A nanobody against a CheX-like domain protein

The target is a chemotaxis phosphatase CheX-like domain-containing protein from Pirellulaceae.

Target sequence: MSRPAIEVIDEEFSNAISELFDFYCDSEIQPKIMTRRESAELLHCEADACCTNKEMVTSSIGICGSGLRCSIGLLTHAQTISKLCQGSAQCPTDWAGELANQLAGRFKNRIAAYDVSCQMGLPVSVRGLQLGFTTGCDQQTIQAVRLDFGVVIVLLHVNVDPALSWEHHPDLVSADEGSLHFF

Starting binder, a nanobody, with each chain numbered sequentially as shown: QVQLQESGGGLVQAGGSLRLSCAASGRTLSLFTMGWFRQAPGKEREFVAAINWGSGSTYDADSVKGRFAISRDNAKNTVYLQMNSLKPEDTAVYYCAAGVSTLRPGSPERYDYWGQGTQVTVSS

Folding the sequences together gives this model.
Amino acid sequence: MSRPAIEVIDEEFSNAISELFDFYCDSEIQPKIMTRRESAELLHCEADACCTNKEMVTSSIGICGSGLRCSIGLLTHAQTISKLCQGSAQCPTDWAGELANQLAGRFKNRIAAYDVSCQMGLPVSVRGLQLGFTTGCDQQTIQAVRLDFGVVIVLLHVNVDPALSWEHHPDLVSADEGSLHFF
Amino acid sequence: QVQLQESGGGLVQAGGSLRLSCAASGRTLSLFTMGWFRQAPGKEREFVAAINWGSGSTYDADSVKGRFAISRDNAKNTVYLQMNSLKPEDTAVYYCAAGVSTLRPGSPERYDYWGQGTQVTVSS
């Protein structure tokens, strides 16, 4: 059954976020996947996401192939990513890059069920005191994940032909040895 | 929070024109895709047109292409729907909607804020 690619992307990106945070959060950490409305209100408030004296970290990674070009970005406080990944020995940019890479990999693996072949780039990570996402671009969506110790903001920017359609192939959902490797 | 107020609806003869307005309260409209939807009695809500506020890009349903045009006025925080060459089948309640960073501007479930609606009636 053929579906608009943008519809599949929207659904599977959200699923990848849920899968990722379920993996990183054990029974003691209960992530809340915020709605798009809640995420937008967070950005309008600017209190928790982008305008503090606390150190921020961002990481971005690109995916392209099969008529899909997109970038996945994440933004959070350095302390938040360190607590999420429980890694006091590694710097926040290393953890942010790893998280971005795993999110992209999970997303890529999910769309592989639609016979989509694509390549992931390498994550690019930055630390700073006043970092934020520019929004309002076409084919862009945002989702925040609230944790007990902070918020992680995830942004997806997509460039696909609006007419592009994908067909679900259930046989490709399991171990696909021919797929491009995630992470 | 965003609040939306439609105006400009009314009765018009077939072949005529109307311009709908949607005034938005909110300072950061650049994060929004603004949309117009319509619902005729006994039918499901139908996408009409949308505009990404930040980029200015527009999207039109096939049923209104060439007849309706969506636009914005940054200074007034207002979105317009210019409706030309109106037909009786355009009769509906027209709703303004706003959704943050939506990938699917034609899908009503991607819009988080909705106005109360304005009636448009096109007589034959």

Every structure and every verdict below came from a computer model's view of the interface, and none was measured in a laboratory.

The first mutant carried p.Thr28Leu, p.Leu103His and p.Arg104Ile. What this trio did to predicted binding was weaken it, by a large margin, so the starting design remained the running best. In that design, Thr28 in CDR1 lay against the target's His44. In CDR3, Leu103 nestled among the target's Ile6, Asp10, Gln139, Gln140, Thr141 and Val158, while Arg104 formed salt bridges with Glu7 and Asp10. The model could not settle on a placement for the mutant. One plausible reason is that histidine, being more polar than leucine, suited the partly greasy site around residue 103 poorly.

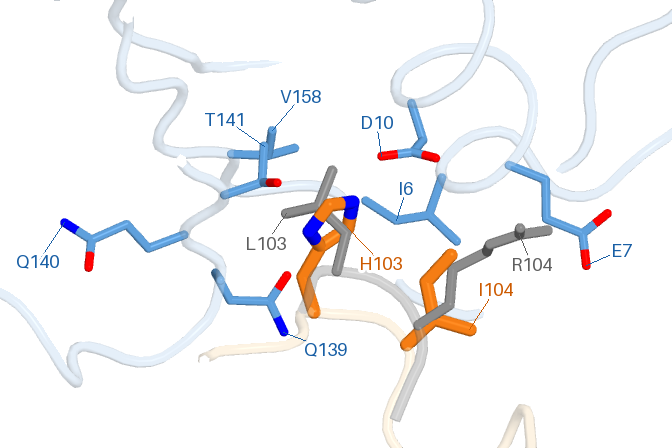
Close-up of p.Leu103His and p.Arg104Ile, with the old side chains in gray, the new ones in orange and the target's residues, including Ile6, Glu7, Asp10 and Val158, in blue. These views use one predicted model apiece and draw its polar contacts as dashes; a bond that most other predictions lack is treated as absent in the text.

The next mutant combined p.Gly54Ser, p.Ser55Gly and p.Arg104Thr. The likely effect of these mutations was that binding got much weaker, and the running best did not change. Gly54 and Ser55 sit in CDR2, where Gly54 only grazed the target's Gly136 and Ser55 hydrogen-bonded to Asp138. Arg104 still had its salt bridges with Glu7 and Asp10. No dependable pose emerged for the mutant. Part of the cause may be that glycine has no side chain with which to replace the hydrogen bond from Ser55.

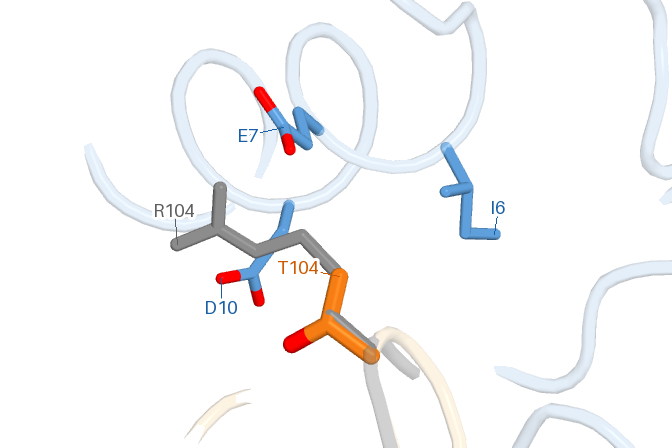
Close-up of p.Arg104Thr beside the target's Ile6, Glu7 and Asp10.

Another mutant brought together p.Phe32Trp, p.Leu103Met and p.Arg104Ile. The binder with these mutations was predicted to outbind the running best, and it took over that role. Residue 32, in CDR1, had no steady target contact before or after. Met103 kept every neighbor Leu103 had. Ile104 gave up the salt bridges but rested against the target's Glu7 and Asp10. Elsewhere, the binder's Leu29 reached His44 and the backbone of Thr102 paired with that of Gln139, while Tyr113 lost its hydrogen bond to Glu41. These contacts do not clearly explain the gain, and the three mutations cannot be told apart.

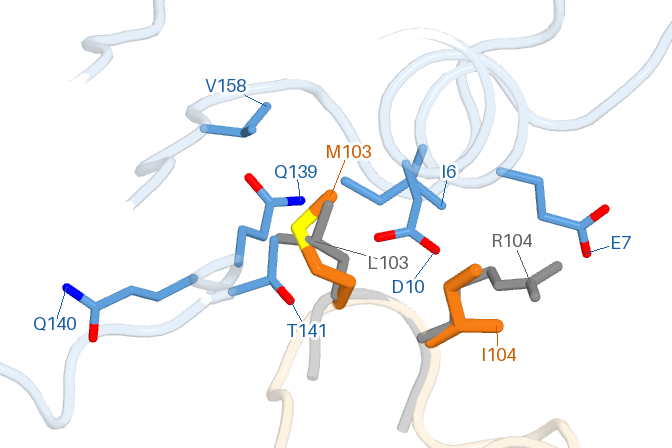
Close-up of p.Leu103Met and p.Arg104Ile, with the target's Ile6, Glu7, Asp10, Gln139, Gln140, Thr141 and Val158.

The mutant that followed had p.Arg27His, p.Leu29Thr and p.Ile104Asn. What this set did to predicted binding was weaken it severely, so the running best stood. In CDR1, Arg27 had hydrogen-bonded to the target's His44, and His27 held nothing steadily. Leu29 had covered Ala40 and His44, but Thr29 made only slight contact with His44. In CDR3, Asn104 moved from Glu7 and Asp10 to Ile6. The mutant did gain a salt bridge between the binder's Asp112 and the target's Arg36. The smaller, more polar Thr29 probably offered less nonpolar surface to the target's helix.

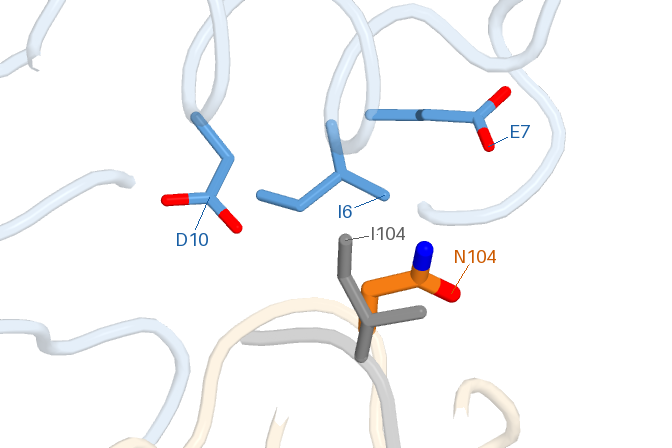
Close-up of p.Ile104Asn near the target's Ile6, Glu7 and Asp10.

Two CDR3 mutations came next, p.Val100Trp and p.Tyr113Leu. The likely effect of the pair was that binding got stronger, and this mutant became the running best. Val100 had rested on the target's Arg36, Arg37 and Ala40, all on one helix, and Trp100 covered the same three. Leu113 kept only a faint touch on Arg37, where Tyr113 had sat firmly. The binder's Trp32 now reached Ala40, Met103 reached Ile9, and Asp112 formed a salt bridge with Arg36. Tryptophan's larger aromatic surface may have helped, though the two mutations were never separated.

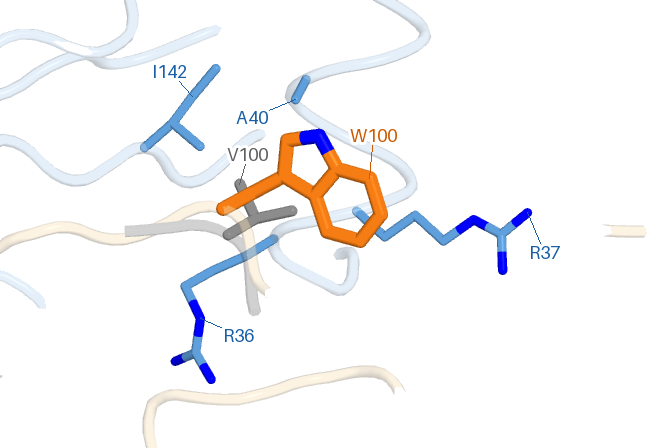
Close-up of p.Val100Trp with the target's Arg36, Arg37, Ala40 and Ile142.

The next mutant changed CDR3 with p.Ser101Leu, p.Thr102Ser and p.Arg110Gln. The binder with these mutations was predicted to underperform the running best by a wide gap, and was dropped. Ser101 had brushed the target's Arg36, Gln140 and Thr141. Thr102 had hydrogen-bonded through its side chain to the backbone of Cys137, Gln139 and Gln140, and its own backbone paired with the last two. Arg110 had formed a salt bridge with Asp10 while lying close to the like-charged Arg36. The mutant's placement was unresolved. Leucine's extra bulk at position 101 may have been hard to fit.

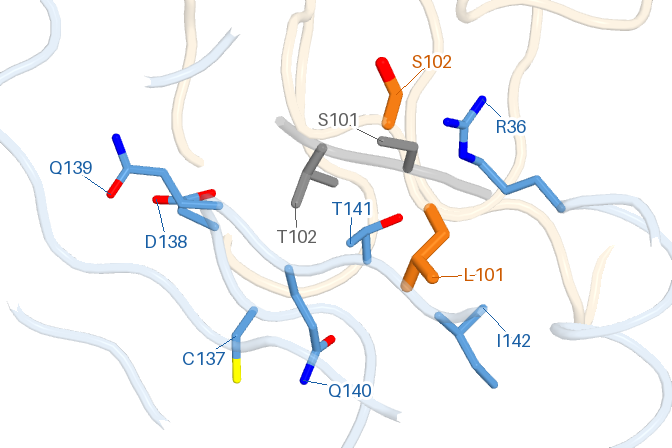
Close-up of p.Ser101Leu and p.Thr102Ser, with the target's Arg36 and residues Cys137 to Ile142.

Then came p.Ser55Asp with p.Arg110Met. What this pair did to predicted binding was weaken it greatly, leaving the running best in place. Ser55 had hydrogen-bonded to the target's Asp138, and Arg110 had its salt bridge with Asp10. The model found no reliable arrangement for the mutant. A likely contributor is charge, since Asp55 would put a second negative group near Asp138.

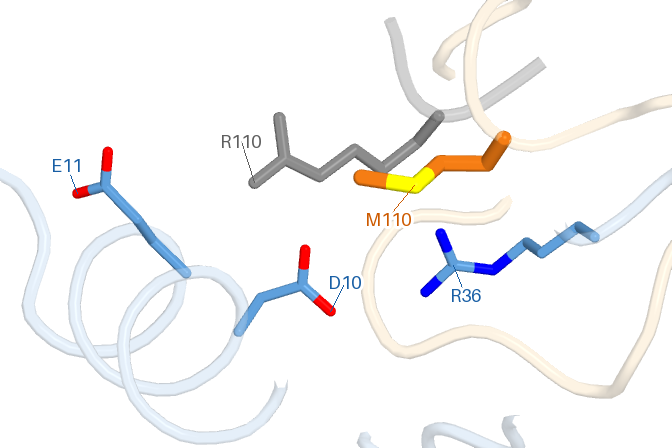
Close-up of p.Arg110Met near the target's Asp10, Glu11 and Arg36.

A further mutant held p.Trp32Thr, p.Ser55His and p.Ser57Arg. The likely effect of the three was that binding got far weaker, and the running best was kept. Trp32 had by now settled over the target's Ala40, Thr135, Gly136, Gln140, Thr141 and Ile142, while Ser55 and Ser57 each hydrogen-bonded to Asp138. The mutant's pose was too uncertain to read. Threonine is much smaller than tryptophan and has no aromatic ring, so it probably could not cover the same patch.

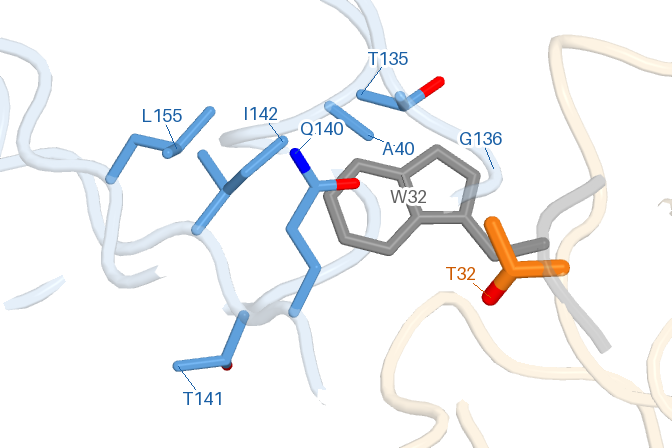
Close-up of p.Trp32Thr, with the target's Ala40, Thr135, Gly136, Gln140, Thr141, Ile142 and Leu155.

Next were p.Trp32Tyr, p.Gly54Asp and p.Thr102Asn. The binder with this trio was predicted to underperform the running best badly, so nothing was carried forward. Tyr32 kept none of tryptophan's steady contacts. Asp54 lay against the target's Gly136, which Gly54 had only grazed. Asn102 kept its backbone pairing with Gln139 and Gln140, but its side chain hydrogen-bonded only to the backbone of Cys137. The salt bridge between the binder's Asp112 and the target's Arg36 also disappeared. The smaller ring of tyrosine may have been unable to hold tryptophan's place.

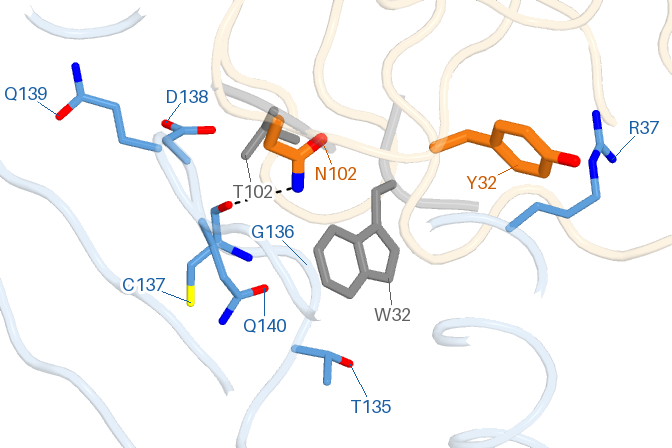
Close-up of p.Trp32Tyr and p.Thr102Asn, with the target's Arg37 and residues Thr135 to Gln140 nearby.

The mutant after that carried p.Tyr59Lys, p.Arg110Lys and p.Asp112Ile. What these mutations did to predicted binding was weaken it strongly, and the running best was retained. Tyr59, in CDR2, had hydrogen-bonded to the target's Asp138. Arg110 had paired with Asp10, and Asp112 with Arg36. The model gave no trustworthy pose. Isoleucine has no charge, so it could not have kept the salt bridge with Arg36, which may be part of the explanation.

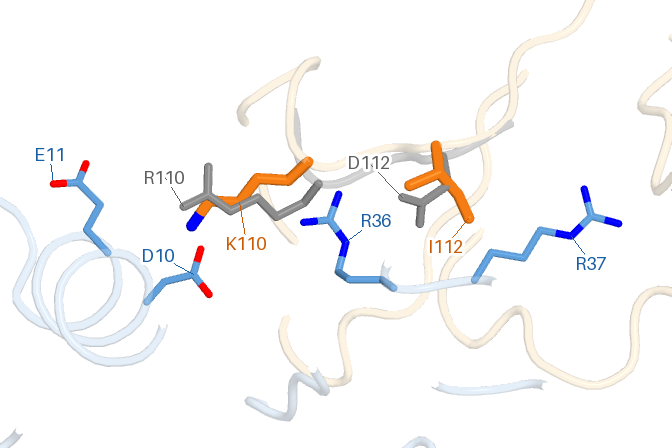
Close-up of p.Arg110Lys and p.Asp112Ile, laid onto the earlier design's pose beside the target's Asp10, Glu11, Arg36 and Arg37.

Another pair was p.Tyr59Phe and p.Met103Ser. The likely effect of the two was that binding got much weaker, so the running best held. Tyr59 had its hydrogen bond to the target's Asp138. Met103 was surrounded by Ile6, Ile9, Asp10, Gln139, Gln140, Thr141, Leu156 and Val158. The mutant's interface could not be placed with any assurance. Serine is short and polar, so it probably left much of methionine's site unfilled.

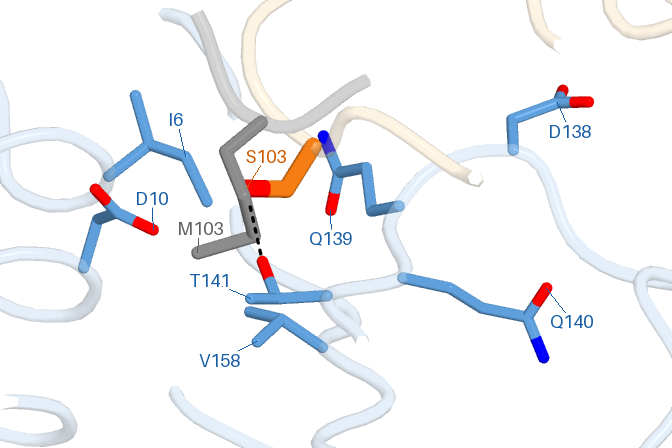
Close-up of p.Met103Ser, with the target's Ile6, Asp10, Asp138, Gln139, Gln140, Thr141 and Val158.

The following mutant replaced two tryptophans, with p.Trp32Met and p.Trp100Thr. The binder with this pair was predicted to underperform the running best by a large margin, and was set aside. Met32 had no steady contact with the target. Thr100 still met Arg36 and Ala40 but lost Arg37. The binder's Asp112 lost its salt bridge with Arg36, and the backbone of Glu109 lost its hydrogen bond to the same residue. Losing two broad aromatic surfaces at once is a reasonable explanation, though it does not show which mattered more.

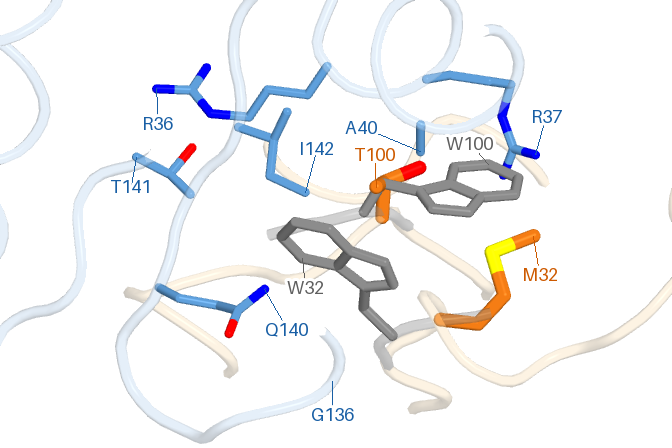
Close-up of p.Trp32Met and p.Trp100Thr, with the target's Arg36, Arg37, Ala40, Gly136, Gln140, Thr141 and Ile142.

Next came p.Tyr59Phe and p.Trp100Tyr. What the pair did to predicted binding was weaken it considerably, and the running best stayed put. Phe59 made no steady contact. Tyr100 kept Arg36, Arg37 and Ala40, added Ile142, and hydrogen-bonded to Gln140 and to the backbone of Gly136. Meanwhile, the binder's Trp32 left Ala40, Thr135 and Gln140 for Arg37. Position 100 thus gained contacts in a mutant that lost overall. Phenylalanine lacks tyrosine's hydroxyl, so the missing hydrogen bond to Asp138 may have contributed.

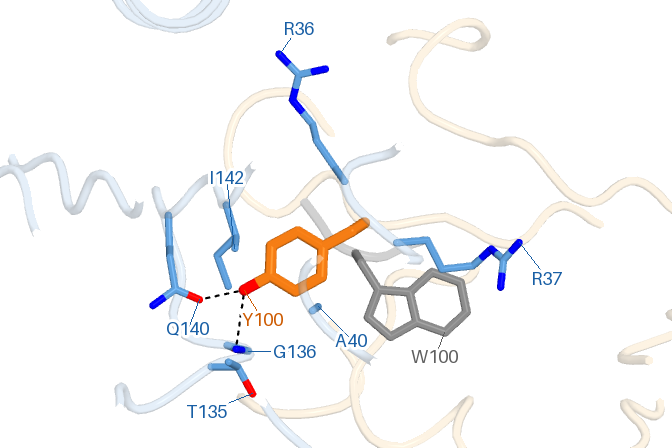
Close-up of p.Trp100Tyr, with the target's Arg36, Arg37, Ala40, Thr135, Gly136, Gln140 and Ile142.

Two tyrosines were then introduced, p.Trp32Tyr and p.Met103Tyr. The likely effect of both together was that binding got far weaker, with the running best unchanged. They replaced Trp32, which covered the target's Ala40 and the stretch around Thr135 to Ile142, and Met103, held among Ile6, Ile9, Leu156, Val158 and their neighbors. The model did not commit to a pose. Tyrosine is bulkier and more rigid than methionine, so it may have fitted poorly at position 103.

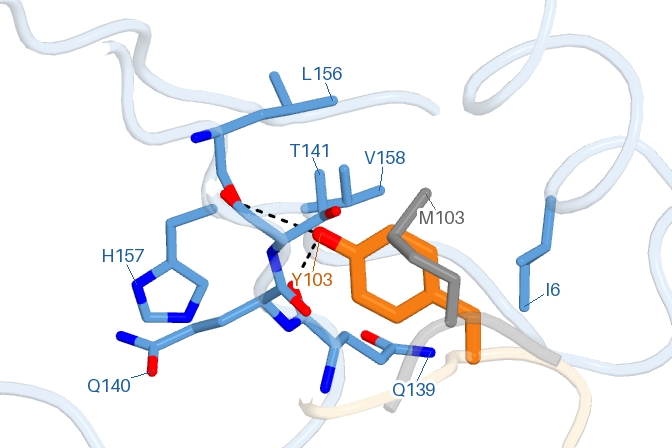
Close-up of p.Met103Tyr, with the target's Ile6, Gln139, Gln140, Thr141, Leu156, His157 and Val158.

A CDR3 mutant followed with p.Thr102Ile, p.Met103Leu and p.Arg110Tyr. The binder with these mutations was predicted to underperform the running best heavily, and was not kept. Ile102 made only light contact with the target's Gln139 and Gln140. Leu103 no longer reached Ile9, Leu156 or Val158. Tyr110 replaced the salt bridge to Asp10 with a hydrogen bond and leaned on Arg36. Isoleucine has no hydroxyl, so it could not supply the hydrogen bonds that Thr102 had made.

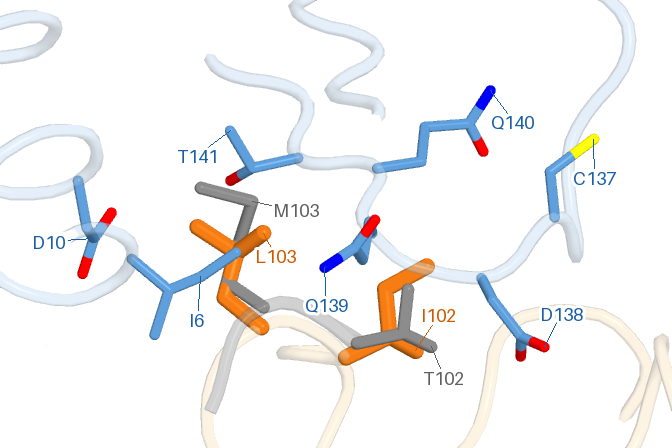
Close-up of p.Thr102Ile and p.Met103Leu, with the target's Ile6, Asp10 and residues Cys137 to Thr141.

The next mutant touched all three loops with p.Leu29Asp, p.Asn52Lys and p.Ser101Gly. What this trio did to predicted binding was weaken it sharply, so the running best remained. Leu29 had rested on the target's Glu41, while Asp29 just brushed His44. Asn52 had hydrogen-bonded to Asp138 and to the backbone of Gly136, whereas Lys52 bonded to the backbone of Asp138. Gly101 gained a backbone hydrogen bond to Thr141. Asp29 probably sat badly near the like-charged Glu41.

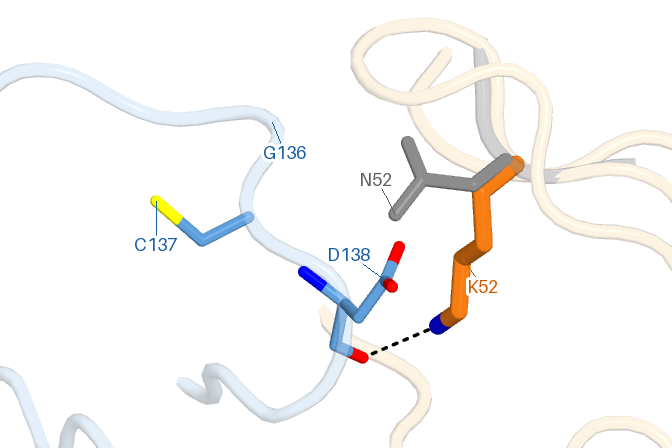
Close-up of p.Asn52Lys, with the target's Gly136, Cys137 and Asp138.

Then came p.Gly54Ser, p.Gly106Ser and p.Arg110Asn. The likely effect of the three was that binding got stronger, and this mutant became the running best. Ser54 hydrogen-bonded to the backbone of the target's Gly136, which Gly54 had scarcely met. Residue 106, in CDR3, had no steady contact before or after. Asn110 gave up the salt bridge with Asp10 and kept a faint touch on Arg36. The binder's Ser101 gained contact with Arg36, while Trp32 lost Ala40. The new hydrogen bond from Ser54 may have helped, but no mutant isolated it.

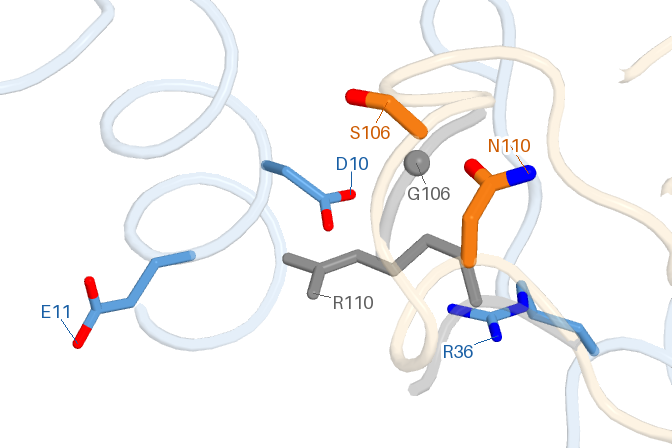
Close-up of p.Gly106Ser and p.Arg110Asn near the target's Asp10, Glu11 and Arg36.

Another mutant carried p.Ser54Thr, p.Trp100Tyr and p.Thr102Ile. The binder with this set was predicted to underperform the running best by a wide margin, and was discarded. Thr54 touched the target's Gly136 without the hydrogen bond. Tyr100 kept Arg37 and Ala40 but lost Arg36, and Ile102 had little more than a glancing contact with Gln140. The binder's Trp32 also lost Thr135, Gly136 and Gln140. As a nonpolar residue, Ile102 could not restore threonine's side-chain hydrogen bonds, which may account for part of the loss.

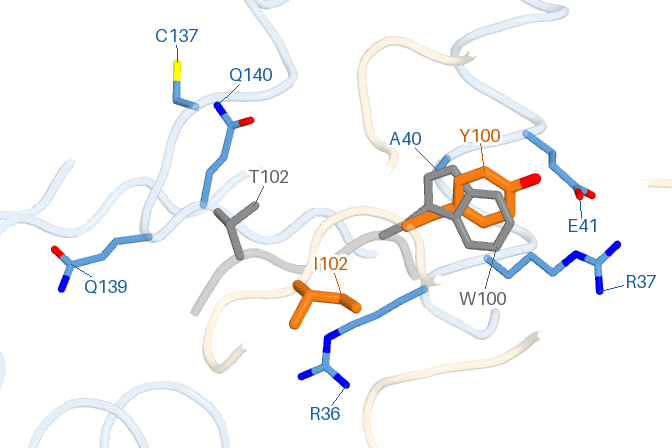
Close-up of p.Trp100Tyr and p.Thr102Ile, with the target's Arg36, Arg37, Ala40, Glu41, Cys137, Gln139 and Gln140.

The overall best was therefore the mutant that introduced p.Gly54Ser, p.Gly106Ser and p.Arg110Asn. It also carried p.Phe32Trp, p.Val100Trp, p.Leu103Met, p.Arg104Ile and p.Tyr113Leu, and it was predicted to bind far better than the starting design.

Final binder sequence: QVQLQESGGGLVQAGGSLRLSCAASGRTLSLWTMGWFRQAPGKEREFVAAINWSSGSTYDADSVKGRFAISRDNAKNTVYLQMNSLKPEDTAVYYCAAGWSTMIPSSPENYDLWGQGTQVTVSS

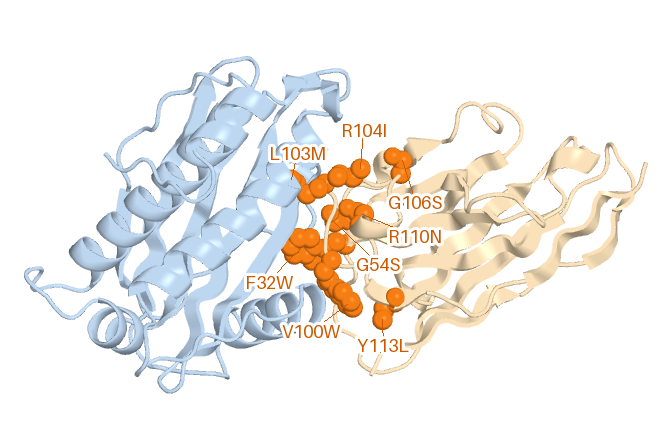
The whole final complex, with the target in pale blue, the binder in pale orange and the side chains that differ from the start as orange spheres.

For this target, the predictions favored a binder with broad nonpolar side chains at a few CDR1 and CDR3 positions and small polar ones in CDR2. Met103 appeared to suit the site formed by the target's Ile6, Ile9, Gln139 to Thr141 and Val158. Histidine, serine and tyrosine there all appeared in losing mutants. Tryptophan was favored at position 100, against Arg36, Arg37 and Ala40, and at position 32, over Thr135, Gly136 and Gln140 to Ile142. Smaller replacements at both positions lost, always alongside other mutations. Leu29 was best left nonpolar.

Thr102 looked valuable for its hydrogen bonds along Cys137 to Gln140, as serine, asparagine and isoleucine all came with losses. In CDR2, Asn52, Ser57 and Tyr59 hydrogen-bonded to Asp138, and Ser54 to the backbone of Gly136. The predictions advised against an acid at position 55, near Asp138, and against removing the hydroxyl of Tyr59.

Charge needed more care. Asp112 paired with Arg36 and seemed worth keeping, but the salt bridges of Arg104 and Arg110 proved dispensable in winning mutants, where isoleucine and asparagine replaced them. Other replacements at those two positions lost in company, so they remain unresolved. Because mutations were always tested in groups, each preference is a lead to test singly, not a settled rule.